The binder covers a largely helical surface on the GntR-type helix-turn-helix domain of NanR, a transcriptional repressor from Enterobacter sp. This surface mixes aliphatic and aromatic side chains with glutamates, and two binder helices lie across it. All structures and shifts in binding described here are computed from modelled interfaces, not measured.

Target sequence: KKLSDMVEEELEQMIRRQEFAQGEQLPSERELMEFFNVGRPSVREALAALKRKGLVQINNGERARVSMP

Starting binder sequence: GVEEEIRRIIRRMERNIRRGLRSWRRFLRRMYRRALREIEEALGGSEAGEEARAEARRYYLRATRRWGRRIVRFEIRVALREIEEALEEAAAQ

Here is the predicted structure of the unmutated complex.
Amino acid sequence: KKLSDMVEEELEQMIRRQEFAQGEQLPSERELMEFFNVGRPSVREALAALKRKGLVQINNGERARVSMP
Amino acid sequence: GVEEEIRRIIRRMERNIRRGLRSWRRFLRRMYRRALREIEEALGGSEAGEEARAEARRYYLRATRRWGRRIVRFEIRVALREIEEALEEAAAQ
Repeated sequence: KKLSDMVEEELEQMIRRQEFAQGEQLPSERELMEFFNVGRPSVREALAALKRKGLVQINNGERARVSMP
Repeated sequence: GVEEEIRRIIRRMERNIRRGLRSWRRFLRRMYRRALREIEEALGGSEAGEEARAEARRYYLRATRRWGRRIVRFEIRVALREIEEALEEAAAQ
């Protein structure tokens, strides 16, 4: 199992369990790298996967945000 | 051998847990302080302001505990994956 998949799973659980409120910004990519001690490619891949699932919104130059229903 | 590699994986896991928890606590404290400032600006010393600050404190304490457990769980899962890979490699030799 890839490290990015593991990061994705953790973030998805946090979102689904409402540990981040809907519309709330997630920590930055750099902060997520520090929290989980993983490289930027793993974080970027995880966030991209969450975006494809509709769980987060990502605008250029902005931190990812939990999607509104 | 494999035993030394496993000990190295465990030491790295412990280091990563400590670093992750420190980083997360720093982030939460920053967000909590920001929330308190916003509440003061919007509601000041009103009854609603007092209620909002109490809620923010409860959220901060819950978030600190929940994130702590997730960081620990994540790092353990990563270490277990690395240990399993090390054991498989050793068995193949």

Variant 1 introduces p.Phe27Trp and p.Trp67Met into the starting design, and predicted affinity increases. Binder Trp27, in the first helix, keeps the packing against target Pro27, Glu31 and Phe35 and adds a hydrogen bond to Glu31. In the second helix, the flexible Met67 still meets target Met14 and Phe35 but exchanges Phe20 for Phe36. Either change could be responsible, and both are carried forward.

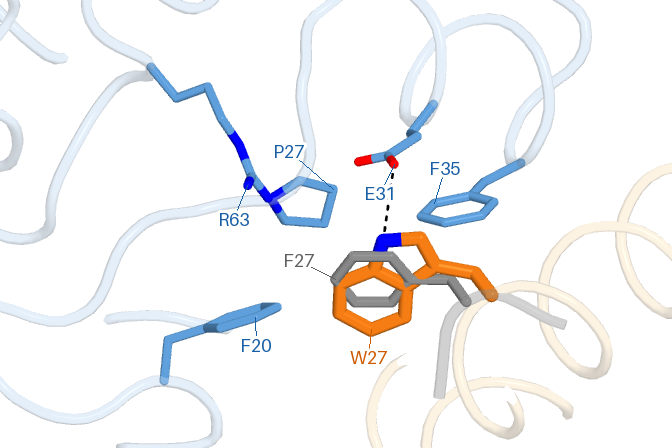
The p.Phe27Trp change, with the old side chain gray, the new one orange, and target residues including Pro27, Glu31 and Phe35 blue. These views use one predicted model apiece and draw its polar contacts as dashes; the discussion ignores those that don't recur across predictions.

Variant 2 adds p.Asn16Leu and p.Trp24Phe to the best design so far, leaving predicted binding about the same. The hydrogen bond from binder position 16 to target Asn37 uses the backbone and survives the loss of the amide side chain, while binder Phe24 rests on target Phe35 as tryptophan does. Neither change is kept.

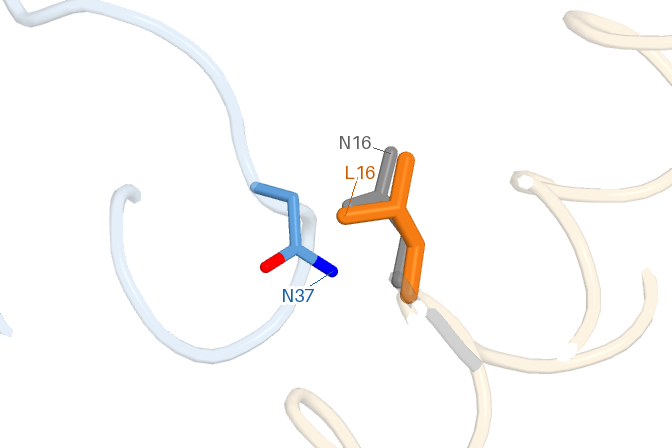
The p.Asn16Leu change beside target Asn37.

Variant 3, with p.Ser23His, p.Phe74Met and p.Val78Phe, is predicted to weaken binding greatly. Binder Phe74 normally nestles among target Met6, Val7, Glu10, Phe36 and Val38, whereas methionine misses Met6 and Val38. Binder His23 also lacks serine's hydrogen bond to target Glu34. The larger Phe78 extends to target Phe36 and Val38, apparently without compensating, and the set is dropped.

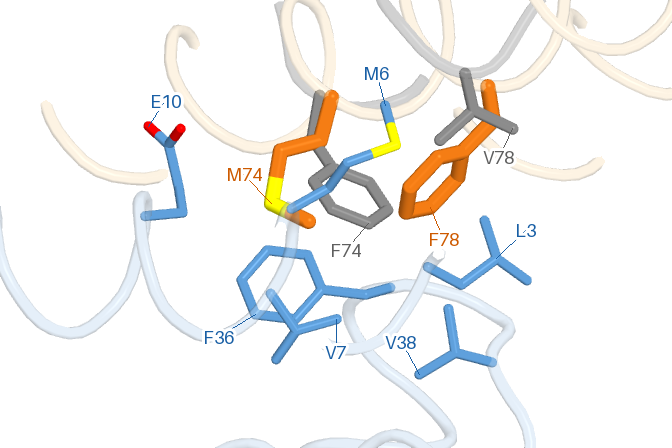
The p.Phe74Met and p.Val78Phe changes among target Leu3, Met6, Phe36 and Val38.

Variant 4 combines p.Gly20Tyr, p.Arg26Asn and p.Arg81Asp, for a large predicted loss. No reliable bound arrangement emerges, so any explanation is tentative. Tyrosine may crowd target Glu34, Phe35 and Asn37, which binder Gly20 only grazes, and the replaced arginines had supplied a salt bridge to target Glu34 and a hydrogen bond to the Lys1 backbone. None is retained.

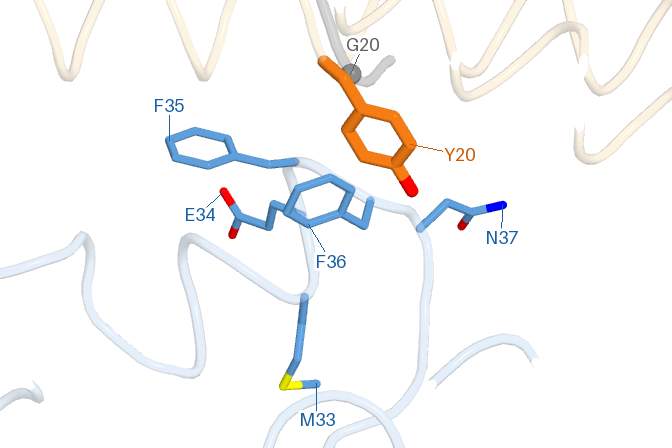
The p.Gly20Tyr change with target Glu34, Phe35 and Asn37.

With p.Met31Glu and p.Arg81Tyr, variant 5 shows essentially unchanged predicted affinity. Binder position 31 has no persistent partner before or after. Tyr81 trades arginine's hydrogen bond to the target Lys1 backbone for packing against Lys1 and Met6, perhaps an even exchange. Variant 1 remains the best design so far.

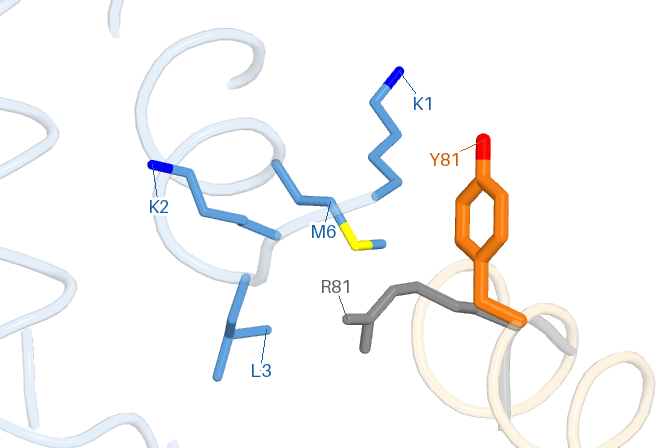
The p.Arg81Tyr change near target Lys1 and Met6.

Variant 6 carries p.Gly20Ile, p.Trp27Tyr and p.Phe74Lys and is far less likely to bind, by the model. The binder cannot be placed with confidence, so its new contacts are unknown. A charged Lys74 in a mostly nonpolar site, or a branched side chain in place of Gly20, could plausibly disrupt the fit. The variant is discarded.

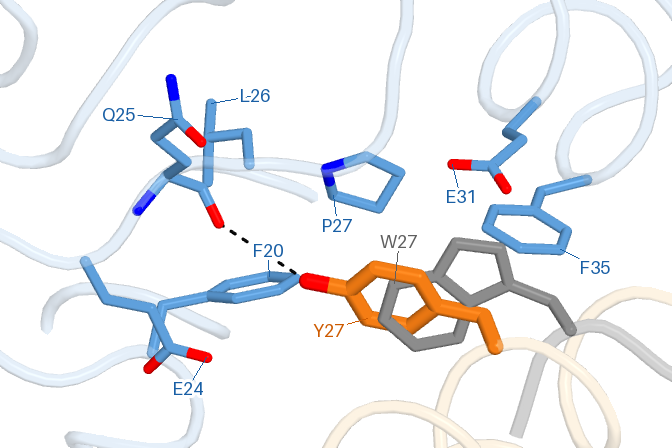
The p.Trp27Tyr change with target Pro27, Glu31 and Phe35.

In variant 7, p.Trp27Tyr and p.Met31Gln are predicted to strengthen binding. Binder Tyr27 lies against target Pro27, Glu31 and Phe35 without tryptophan's hydrogen bond, and Gln31, like methionine, makes no lasting contact. The contacts do not explain the gain, but it suggests that variant 6 suffers from its other changes. Both changes enter the best design so far.

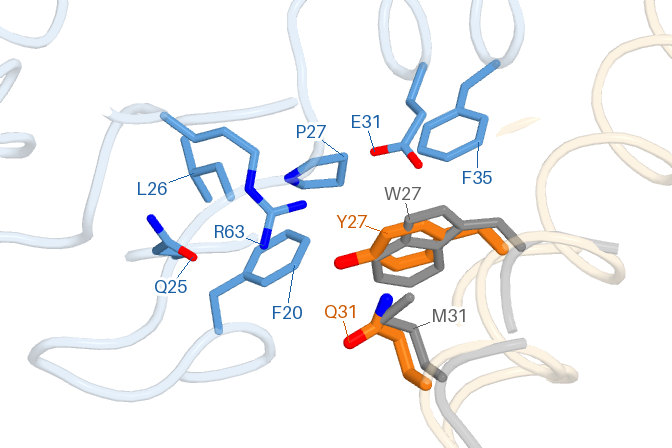
The p.Trp27Tyr and p.Met31Gln changes with target Pro27, Glu31, Phe35 and Arg63.

Variant 8 applies p.Tyr27Trp and p.Ala63Val, and predicted affinity decreases. Binder Trp27 regains the hydrogen bond to target Glu31 and reaches Phe20, while position 63 remains without a steady partner. Elsewhere, binder Arg26 and Arg73 lose their salt bridges to target Glu34 and Glu10. The bulkier pair may shift how the helices sit, and it is not kept.

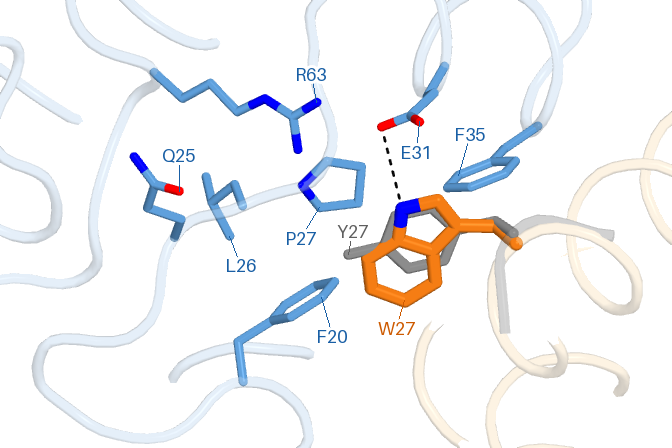
The p.Tyr27Trp change beside target Phe20, Pro27, Glu31 and Phe35.

Variant 9 joins p.Tyr27Trp and p.Ala63Val with p.Arg81Tyr and is predicted to diminish binding sharply. Binder Trp27 behaves as in variant 8, and Tyr81 preserves the hydrogen bond to the target Lys1 backbone while leaning on that residue. However, binder Arg66 and Arg70 lose their packing with target Glu19 and Met14, respectively. Tyr81 appears to deepen the loss in this particular background, and the set is dropped.

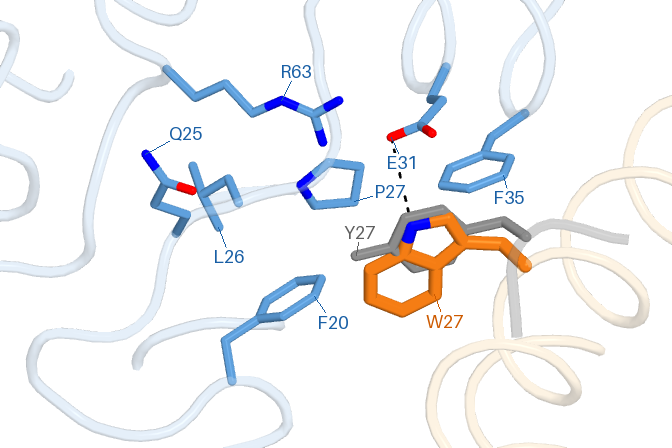
The p.Tyr27Trp change with target Phe20, Pro27, Glu31 and Phe35.

For variant 10, p.Arg26Tyr and p.Phe74Leu bring a predicted loss. Binder Tyr26 forfeits the salt bridge to target Glu34. Leu74 retains only target Met6 and Phe36, and neighbouring binder Val78 comes away from target Leu3 and Met6. Leucine probably fills this site less well than a phenyl ring, although the two changes are not separated. Neither is retained.

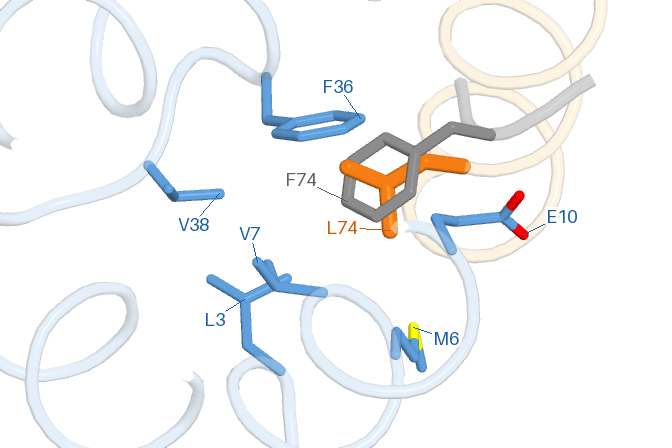
The p.Phe74Leu change among target Met6, Val7, Glu10, Phe36 and Val38.

Variant 11, with p.Gln31Glu and p.Arg66Ala, is about as likely to bind as the best design so far, by the model. Binder Glu31 forms a salt bridge with target Arg63, but binder Arg30 now also lies near that positive charge, possibly offsetting the benefit. Ala66 still touches target Glu19 despite its short side chain. The pair is set aside.

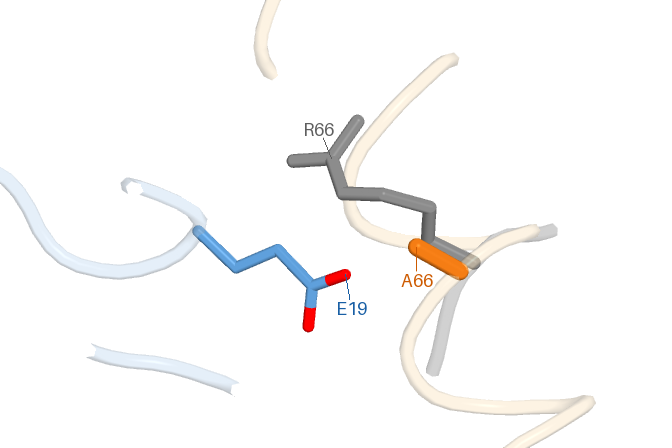
The p.Arg66Ala change beside target Glu19.

Variant 12 makes p.Arg77Glu and p.Arg81Val, and predicted affinity holds level. Binder Glu77 stays against target Met6, giving up both a salt bridge to Glu9 and a like-charge approach to Lys1, effects that may cancel. Val81 loses the hydrogen bond to the target Lys1 backbone. Neither change is carried forward.

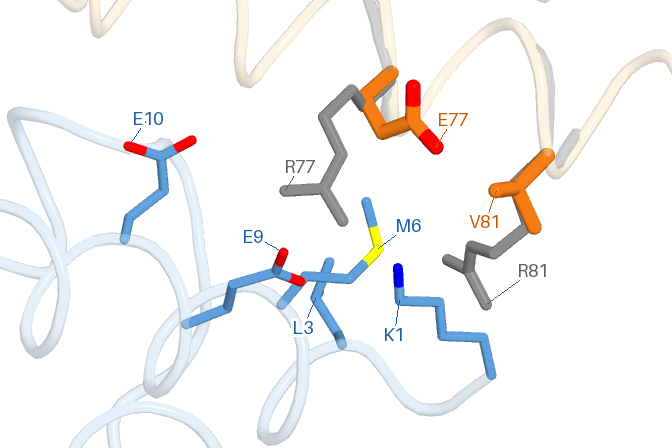
The p.Arg77Glu and p.Arg81Val changes near target Lys1, Met6, Glu9 and Glu10.

In variant 13, p.Trp24Ala, p.Gln31Glu and p.Ala63Val yield no clear predicted gain or loss. Binder Ala24 keeps contact with target Phe35 but cannot reach Met14 or Phe20, although binder Met67 now meets Phe20 and Phe35. Binder Glu31 and Val63 merely brush target Arg63 and Glu19, respectively. The large ring at position 24 seems dispensable, but the variant is not adopted.

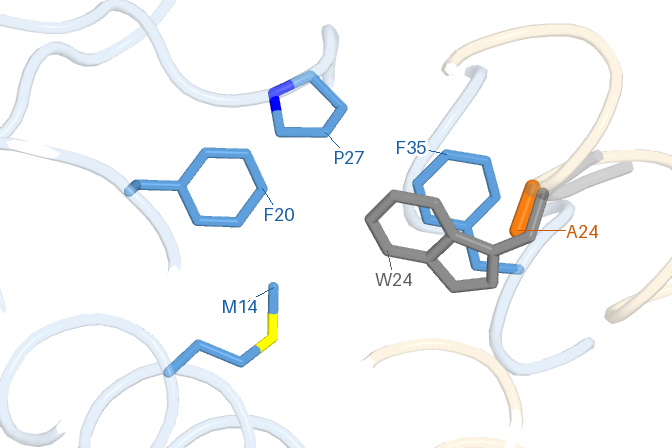
The p.Trp24Ala change with target Met14, Phe20 and Phe35.

Variant 14 pairs p.Asn16Ser with p.Phe74Ile, and predicted affinity decreases steeply. Binder Ser16 maintains the contacts with target Asn37, whereas Ile74 loses target Met6 and Val38. As in variant 10, binder Val78 parts from target Leu3 and Met6. Removal of the aromatic ring is the likelier cause, and both changes are dropped.

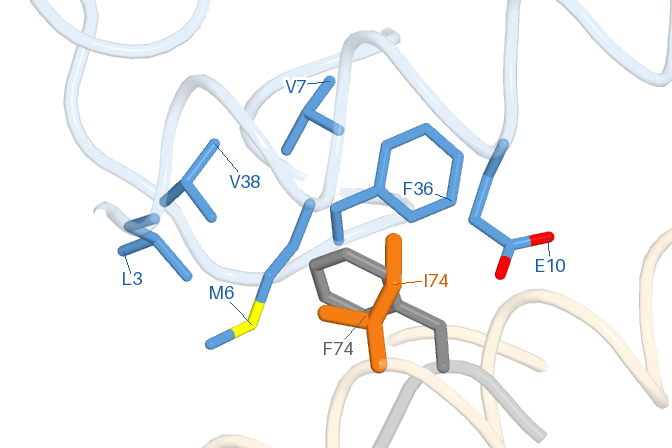
The p.Phe74Ile change among target Met6, Val7, Glu10, Phe36 and Val38.

With p.Trp24Phe and p.Tyr27Trp, variant 15 leaves predicted binding much as it is. Binder Phe24 keeps only target Phe35, while Trp27 picks up target Phe20 and the hydrogen bond to Glu31. A smaller ring at one position may make room for a larger one at the other. Variant 7 remains the best design so far.

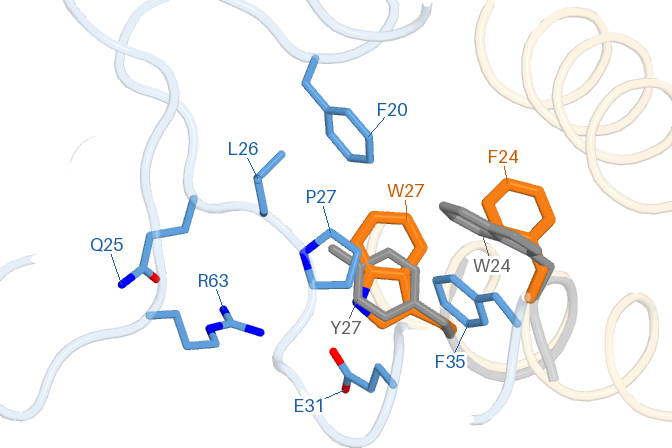
The p.Tyr27Trp and p.Trp24Phe changes with target Phe20, Pro27, Glu31 and Phe35.

Variant 16 combines p.Trp24Ala, p.Gln31Glu and p.Arg81Tyr and is predicted to boost binding. Binder Ala24 touches only target Phe35, against which binder Met67 and Ile71 now also settle. Tyr81 keeps the hydrogen bond to the target Lys1 backbone and adds packing there, while binder Glu31 just skims target Arg63 and binder Arg26 loses its salt bridge. Comparison with variant 13 points to having Tyr81, retaining Ala63, or both. All three changes are kept.

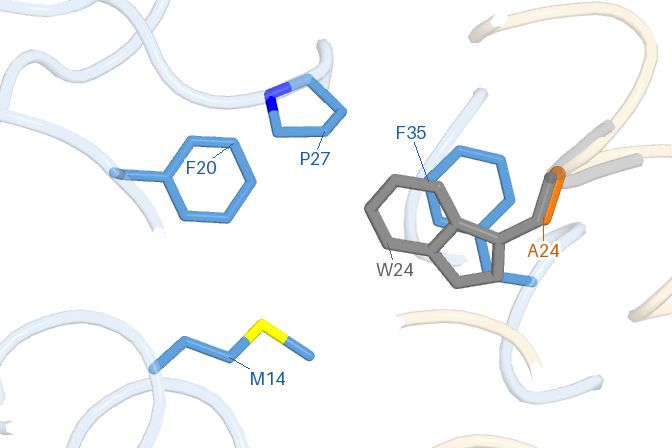
The p.Trp24Ala change beside target Met14, Phe20, Pro27 and Phe35.

Variant 16 is the best design overall, with a confidently modelled interface and a large predicted gain over the start. It carries p.Trp24Ala, p.Phe27Tyr, p.Met31Glu, p.Trp67Met and p.Arg81Tyr.

Final binder sequence: GVEEEIRRIIRRMERNIRRGLRSARRYLRREYRRALREIEEALGGSEAGEEARAEARRYYLRATRRMGRRIVRFEIRVALYEIEEALEEAAAQ

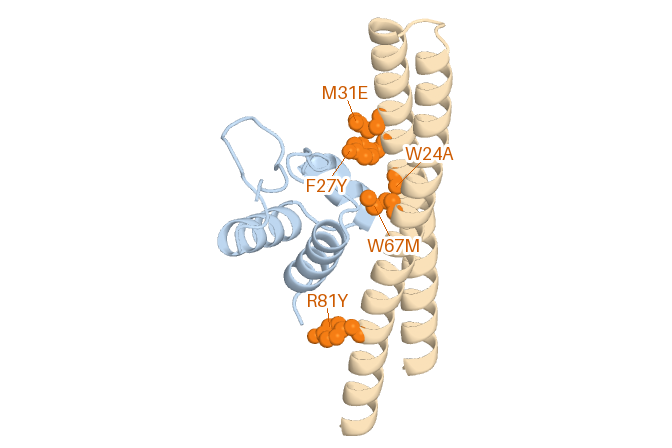
The whole final complex, with the target pale blue, the binder pale orange, and side chains that differ from the start as orange spheres.

Against this target, the predictions favor a binder that covers two neighbouring nonpolar patches. At the first, binder Phe74 spans target Met6, Val7, Phe36 and Val38, supported by binder Val78 on target Leu3 and Met6. At the second, around target Phe35, they favor an aromatic residue at binder position 27, tyrosine in the best design, alongside nonpolar Met67 and Ile71, with alanine sufficient at position 24.

Around these patches, binder Arg30, Arg70, Arg73 and Arg77 complement the target's glutamates, although several individual salt bridges appear expendable. Tyrosine at binder position 81 suits some backgrounds but not others. The predictions argue most consistently against replacing Phe74, even with another hydrophobic residue, and against putting a bulky side chain in place of Gly20, with the caveat that these changes are only ever seen in combination with others.